Interviewer: The target is a Sel1 repeat domain-containing protein from Gigaspora margarita: MGNDAGTFNVGLCYKLGTGVEKDEKKAFEYYKKSAEMGVADGMYYVGEFYRLGIVVEKNIDIAFEWYPLLNHILVIEQNMNFFNGYHMINLKILKR

The starting nanobody, numbered sequentially along its chain, is: EVQLVESGGGLVQPGGSLRLSCAASGRTISTYLVGWFRQAPGQEREFVALIFARTGSTDYSDSAKGRFTISRDNAKNTVYLQMNSLKPEDTGVYFCAANDRGLPGYAYWGQGTQVTVSS

Folding the sequences together gives this model.
Amino acid sequence: MGNDAGTFNVGLCYKLGTGVEKDEKKAFEYYKKSAEMGVADGMYYVGEFYRLGIVVEKNIDIAFEWYPLLNHILVIEQNMNFFNGYHMINLKILKR
Amino acid sequence: EVQLVESGGGLVQPGGSLRLSCAASGRTISTYLVGWFRQAPGQEREFVALIFARTGSTDYSDSAKGRFTISRDNAKNTVYLQMNSLKPEDTGVYFCAANDRGLPGYAYWGQGTQVTVSS
């Protein structure tokens, strides 16, 4: 196995500008590599780039495909958000 | 739990084609993000292609794009990797793997099928 966690960490360095000049396009490229190998942090950040339209065209449906933790959390939260009073707003945002 | 069995590997000449199969049992394959990976002797395992559970959208490594196609047949509970224009660099053991969105990473792996591209 390659250094998949290290690949994510390189992406984070470009995102934050740690040891390199900040570069969100390179951050995305490294996050994407780590995500393809199943690294949860990489999948999450690829999802965030699609959700927010950073480097890529905003696309909530693609973001949903990439979020391992958010998809799991969203299924649980959708079932539990009824107690918090945010159920319908959260569903509309996620489905957009 | 899902069980995955790869098949379809073999010896092929450069420029040739192979279709790999990843047959699933125990659970419906379409509920998983499924990936193909490969590993050459002495090398790290590398990503080849994936297919998403809900949409069936696909993604490819740079080395696979344009030559390989991942697809899914829900009736046969099987994911395929069509490999065209094969090169000696494609030699290795090919694994399919399933990502259960409730678990981190690819939790389920097949045993692999050997692909050898040589004249």
């Amino acid at each position: 196995m390659g250094n998949d966690a290290g690949t994510f960490n390189v992406g984070l360095c470009y995102k934050l500008g740690t040891g390199v000049e900040k570069d969100e396009k390179k951050a995305f490229e490294y996050y994407k590599k780590s995500a393809e190998m199943g690294v949860a942090d990489g999948m999450y950040y690829v999802g965030e780039f699609y959700r927010l339209g950073i480097v890529v065209e905003k696309n909530i449906d693609i973001a949903f495909e990439w979020y391992p933790l958010l998809n799991h959390i969203l299924v649980i939260e959708q079932n539990m958000n009824f107690f918090n009073g945010y159920h319908m707003i959260n569903l509309k945002i996620l489905k957009r | 739990e899902v069980q995955l069995v790869e098949s379809g590997g073999g010896l092929v000449q450069p420029g040739g084609s192979l279709r790999l199969s990843c047959a699933a049992s125990g659970r419906t394959i379409s509920t998983y993000l499924v990936g193909w990976f490969r590993q050459a002797p002495g090398q790290e395992r590398e990503f080849v292609a994936l297919i998403f559970a809900r949409t069936g959208s696909t993604d490819y490594s740079d080395s696979a794009k344009g030559r390989f196609t991942i697809s899914r047949d829900n009736a046969k509970n099987t994911v395929y990797l069509q490999m065209n224009s094969l090169k000696p660099e494609d030699t290795g053991v090919y694994f399919c793997a399933a990502n259960d969105r409730g678990l981190p990473g690819y939790a389920y792996w097949g045993q692999g099928t050997q692909v050898t591209v040589s004249s």

All structures and binding outcomes here are computed rather than measured.

Does L50H+R54F+D59T improve binding to the target?

Designer: No, it is predicted to make binding worse. In the binder's CDR2, Leu50 rests against target Trp66, while Arg54 and Asp59 form salt bridges with target Glu65 and Lys32. The variant has no reliable pose. Losing both charge pairs is a plausible cause, but the edits cannot be judged separately.

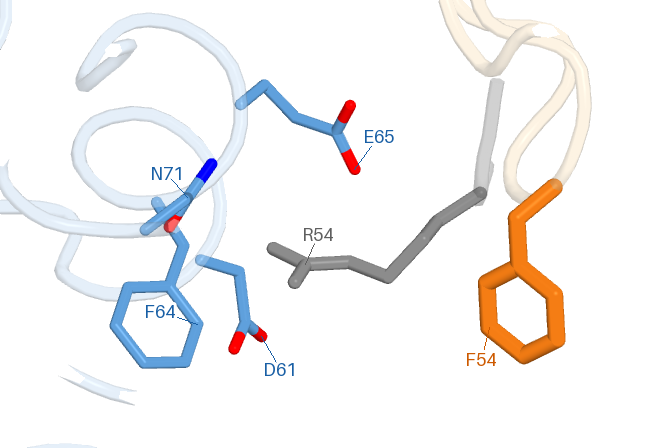
R54F is overlaid on the earlier pose, with the old side chain gray, the new one orange and target Asp61, Phe64, Glu65 and Asn71 blue. The close-ups each come from a single predicted structure, whose polar contacts are dashed; the discussion ignores those that don't recur across predictions.

Interviewer: What's the likely effect of F52Y?

Designer: Likely a loss in binding, so the starting design stays. Phe52 in CDR2 lies against target Glu65 and Trp66, and with tyrosine no convincing complex emerges. The added hydroxyl may lack room or a hydrogen-bond partner.

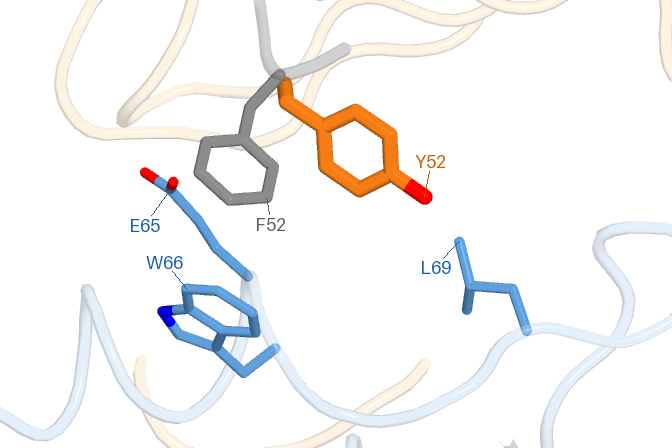
F52Y is shown with target Glu65, Trp66 and Leu69.

Interviewer: True or false: Y32F+S57R+G102S strengthens binding.

Designer: True, predicted binding improves greatly, and all three edits carry forward. Ser57 in CDR2 has no steady contact, whereas Arg57 lies along target Ile62 and Glu65 and forms a salt bridge with the latter. Position 32 in CDR1 stays out of steady contact, and CDR3 position 102 goes from none to grazing target Leu69. Arginine's reach and charge suggest an explanation, though this design does not isolate it.

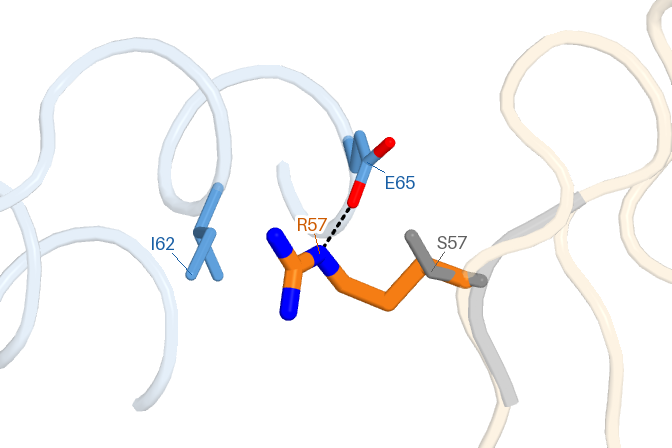
S57R is shown with target Ile62 and Glu65.

Interviewer: How does L50D+D59E alter the way the binder recognises the target?

Designer: Predicted recognition worsens sharply. Binder Leu50 sits against target Glu36 and Trp66, and binder Asp59 pairs with target Lys32 while lying close to the negative Glu36. The variant cannot be placed reliably. Aspartate at 50 probably swaps hydrophobic packing for repulsion, while glutamate keeps the negative charge at 59.

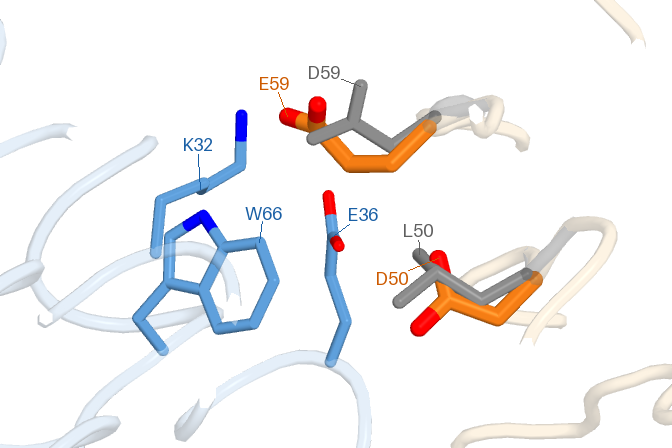
L50D+D59E is overlaid on the earlier pose near target Lys32, Glu36 and Trp66.

Interviewer: Would L50V+F52Y+S102Q be considered an affinity-maturing change?

Designer: No, it erodes predicted affinity badly. Binder Leu50 and Phe52 both lean on target Trp66, and binder Ser102 just brushes target Leu69. Shortening the leucine while adding a hydroxyl to the ring may spoil the fit around the tryptophan, but there is no dependable new pose to inspect.

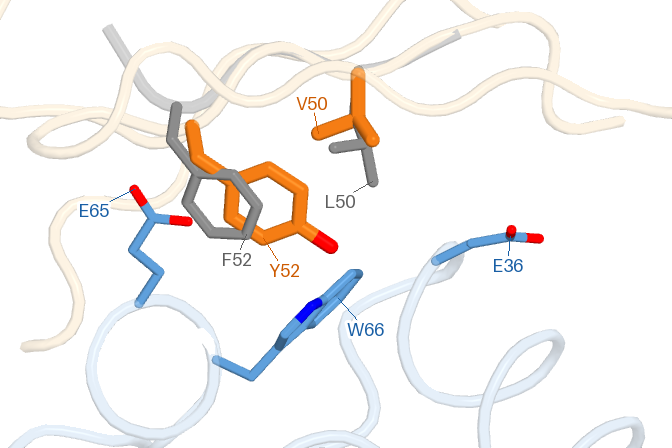
L50V+F52Y is overlaid on the earlier pose near target Glu36, Glu65 and Trp66.

Interviewer: Does L33N+F52Y+R57S improve binding?

Designer: No, modelled binding is far worse, and the pose is unresolved. Leu33 in CDR1 only grazes target Met43. The likelier costs are removing binder Arg57, with its salt bridge to target Glu65, and repeating a tyrosine edit that is unfavorable alone.

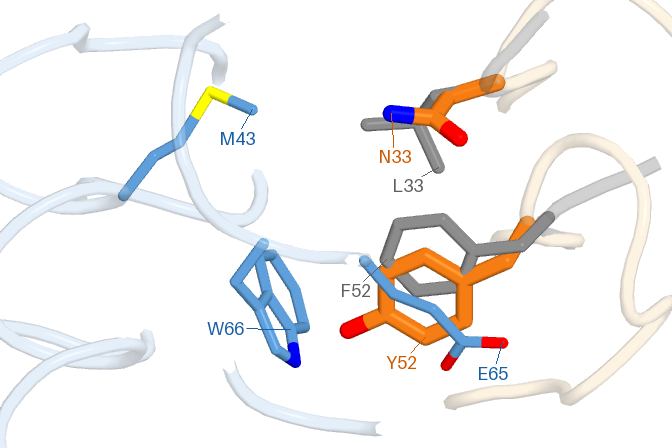
L33N+F52Y is overlaid on the earlier pose near target Met43, Glu65 and Trp66.

Interviewer: What's the likely effect of L33F+F52Y?

Designer: Likely a large loss. The binder keeps Arg57 this time, yet still finds no clear placement. A bulkier hydrophobic residue near target Met43 does not rescue the tyrosine edit, and its own effect is unknown.

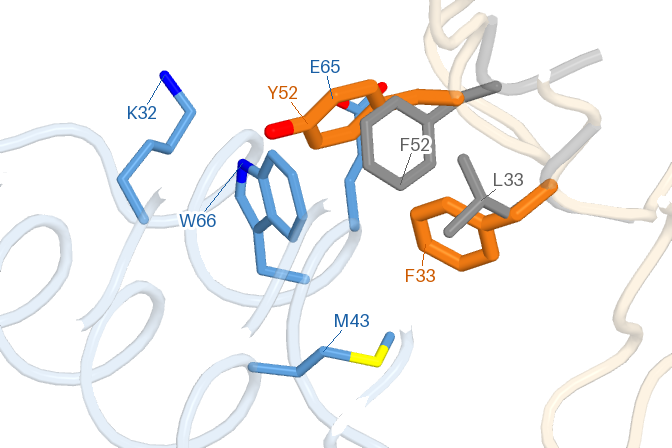
L33F+F52Y is overlaid on the earlier pose near target Lys32, Met43, Glu65 and Trp66.

Interviewer: True or false: N99Q strengthens binding.

Designer: False; predicted binding is much weaker than for the best design so far. Asn99 in CDR3 lightly touches target Gly38 and Met43, and lengthening it by a methylene leaves no trustworthy pose. Such faint contacts do not explain so large a loss.

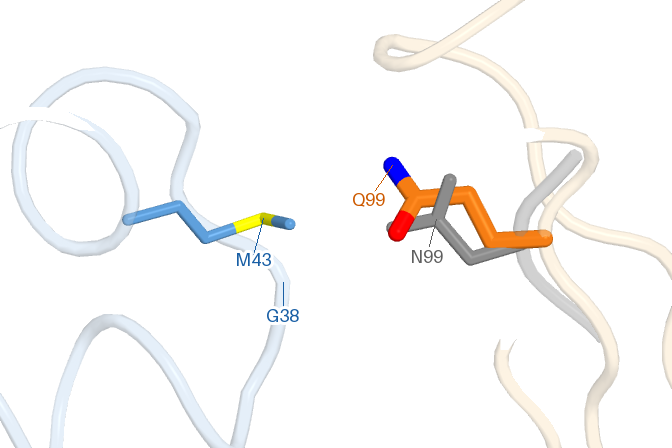
N99Q is overlaid on the earlier pose near target Gly38 and Met43.

Interviewer: How does F52Y+D59I alter recognition?

Designer: It is predicted to worsen greatly, with no settled binding mode. Isoleucine at binder position 59 removes the negative charge near target Glu36, but offers no polar group to target Lys32. Its effect cannot be separated from the tyrosine's.

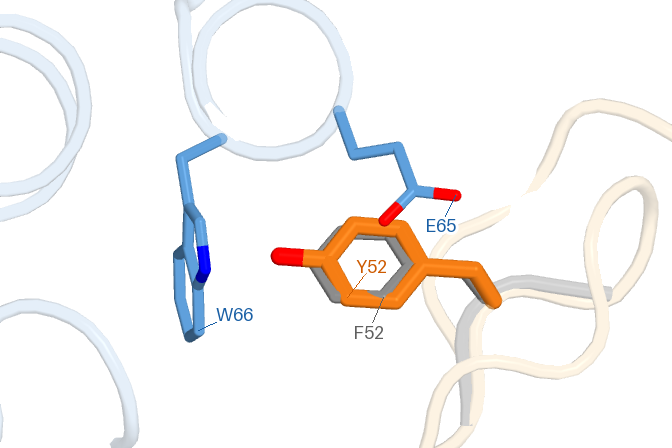
F52Y is overlaid on the earlier pose near target Glu65 and Trp66.

Interviewer: Would T55S+D59N count as affinity maturation?

Designer: Yes, predicted affinity rises, and both edits are kept. In CDR2, Ser55 retains threonine's hydrogen bond to target Glu65 but loses its packing. Binder Asn59 trades the salt bridge for hydrogen bonds to target Lys32 and Glu36. A neutral amide both accepts and donates hydrogen bonds, so it plausibly suits these opposite charges, though either edit could contribute. The gain comes despite a lost backbone hydrogen bond between binder Arg101 and target Leu69.

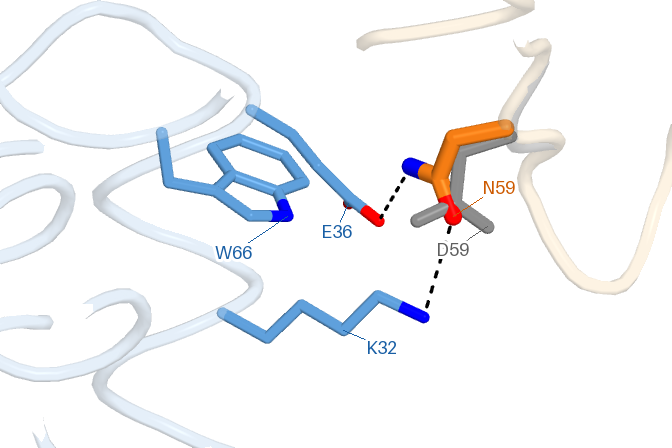
D59N is shown with target Lys32, Glu36 and Trp66.

Interviewer: Does L33K+R101I improve binding?

Designer: No, computed binding is far worse. Arg101 in CDR3 hydrogen-bonds to the backbone of target Phe64 and Glu65. Isoleucine's side chain cannot do that and merely skims Glu65. Binder Lys33 grazes target Met43, as leucine does. The pose shifts, bringing binder Pro104 against target Ala40 and binder Gly105 into a backbone hydrogen bond with target Gly38, which apparently fails to compensate.

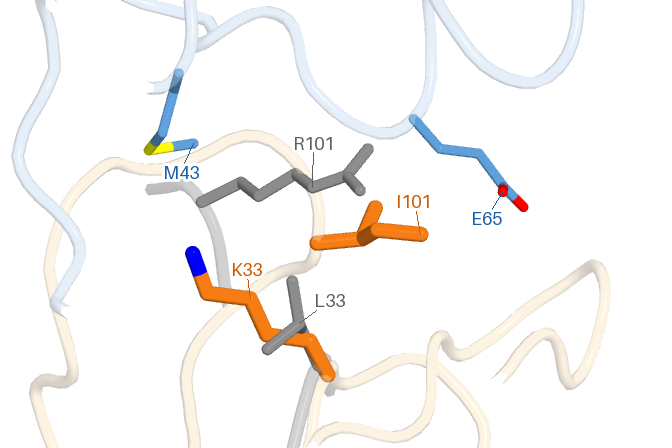
L33K+R101I is shown near target Met43 and Glu65, with the old binder overlaid on the new pose.

Interviewer: What's the likely effect of L50Y+R101S+G105V?

Designer: Likely a severe loss, with no credible pose. Serine is probably too short to replace binder Arg101's bonds to the target backbone. Tyrosine may crowd the spot where binder Leu50 meets target Trp66, and valine adds bulk where binder Gly105 brushes target Gly38. Any of these could contribute.

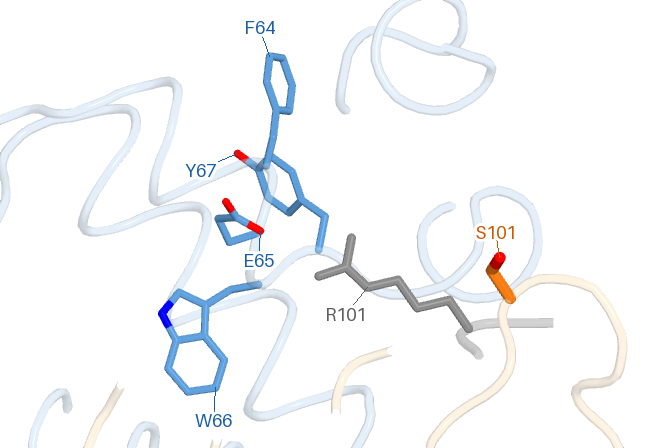
R101S is overlaid on the earlier pose near target Phe64, Glu65, Trp66 and Tyr67.

Interviewer: True or false: S55D strengthens binding.

Designer: False; binding is expected to weaken greatly. Binder Ser55 hydrogen-bonds to target Glu65, and the aspartate variant has no reliable placement. Serine and threonine both offer that carboxylate a hydroxyl, whereas aspartate presumably repels it.

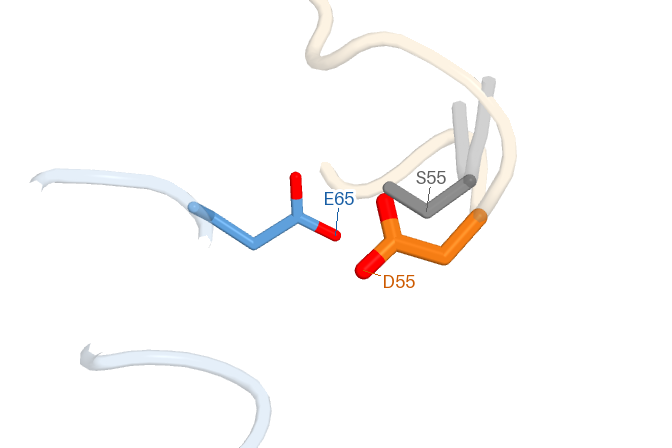
S55D is overlaid on the earlier pose near target Glu65.

Interviewer: How does N99Q alter recognition now that the binder carries T55S+D59N?

Designer: Predicted recognition improves, making this the best design so far. Binder Asn99 hardly reaches target Met43, while the longer Gln99 packs against it. Binder Arg101 also gains a hydrogen bond to the backbone of target Tyr67 and packing against target Pro68 and Ile73. The edit's opposite outcomes suggest that it depends on the CDR2 residues, though the contacts do not show how.

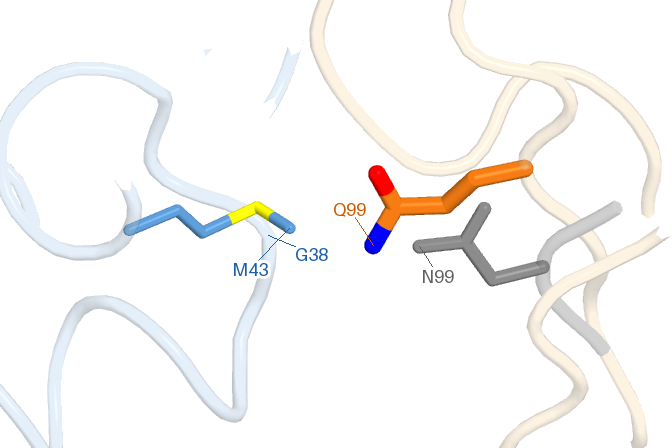
N99Q is shown with target Gly38 and Met43.

Interviewer: Would L103R be an affinity-maturing change?

Designer: No, predicted affinity stays about flat, so leucine remains. Either side chain at this CDR3 position only skims target Pro68 and Leu69, probably too lightly for its chemistry to matter much.

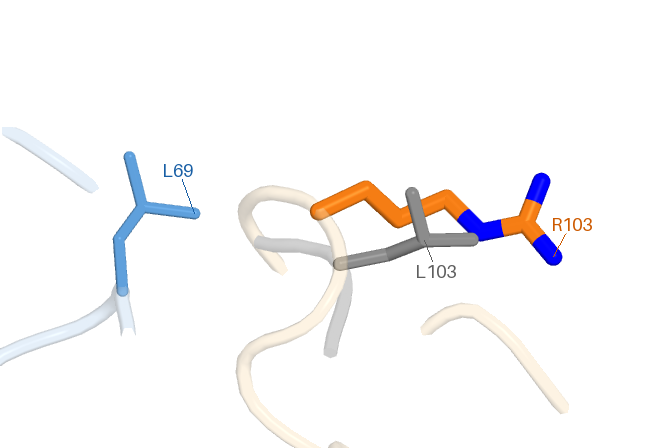
L103R is shown with target Leu69.

Interviewer: Does S55N+Y106H improve binding?

Designer: No, predicted binding falls steeply. Tyr106 in CDR3 lies against target Met37 and Gly38 and hydrogen-bonds to the backbone of target Glu36. The smaller histidine may not span those contacts, and asparagine may not reproduce binder Ser55's bond to target Glu65. With an uncertain pose and paired edits, neither can be singled out.

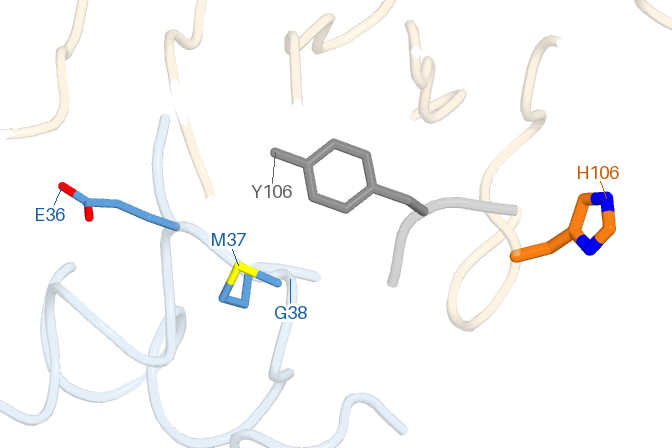
Y106H is overlaid on the earlier pose near target Glu36, Met37 and Gly38.

Interviewer: What's the likely effect of R57S+N59D?

Designer: Likely a large loss, and no clear pose emerges. Both binder positions return to their starting residues. Serine gives up the salt bridge to target Glu65 and probably the packing on target Ile62, while aspartate puts negative charge back beside target Glu36. This supports binder Arg57 and Asn59 as a pair, without showing which matters more.

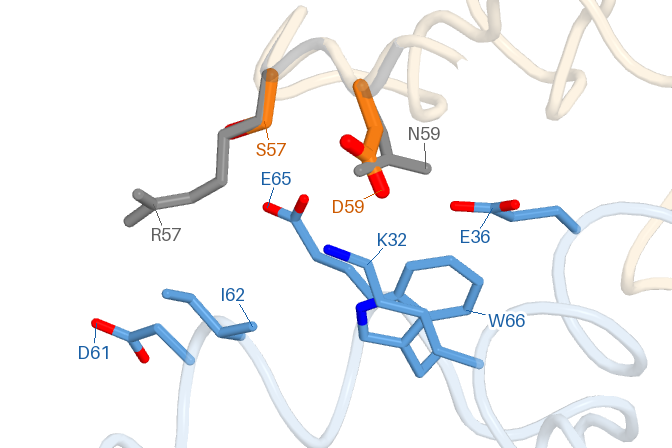
R57S+N59D is overlaid on the earlier pose near target Lys32, Glu36, Ile62 and Glu65.

Interviewer: Which design is best overall?

Designer: The one carrying Y32F+T55S+S57R+D59N+N99Q+G102S. It is predicted to bind far better than the start, with moderate confidence in the modelled interface. Its sequence is: EVQLVESGGGLVQPGGSLRLSCAASGRTISTFLVGWFRQAPGQEREFVALIFARSGRTNYSDSAKGRFTISRDNAKNTVYLQMNSLKPEDTGVYFCAAQDRSLPGYAYWGQGTQVTVSS

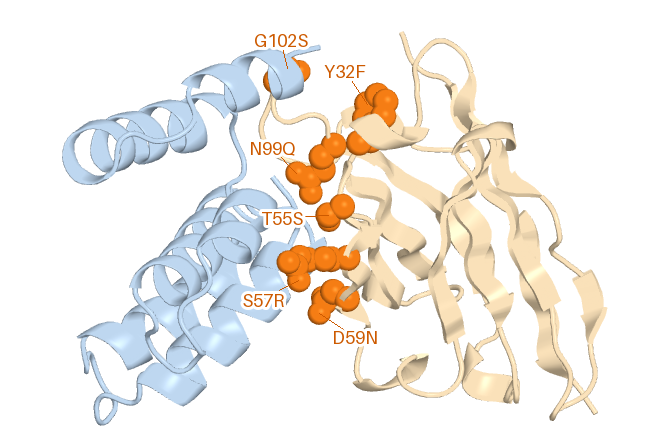
The final complex shows the target in pale blue and the binder in pale orange, with side chains that differ from the start as orange spheres.

Interviewer: What does this target want from a binder?

Designer: The predictions favor hydrogen-bond donors and positive charge around target Glu65. The binder supplies a small hydroxyl residue at 55 and arginine at 57 for the carboxylate, plus arginine at 101 for the nearby backbone. Target Trp66 is best served here by the hydrophobic binder residues Leu50 and Phe52, and target Lys32 and Glu36 appear to prefer a neutral amide at binder position 59.

Binder Tyr106 and framework Phe37 and Phe47 cover the target stretch from Glu36 to Gly38, although the framework pair is untested. Glutamine at binder position 99 reaches target Met43, but is favored only once Ser55 and Asn59 are present.

The predictions argue most directly against tyrosine at binder position 52 and aspartate at 55. Less directly, through combined edits, they discourage acidic side chains near target Glu36 and replacing binder Leu50, Arg57, Arg101 or Tyr106.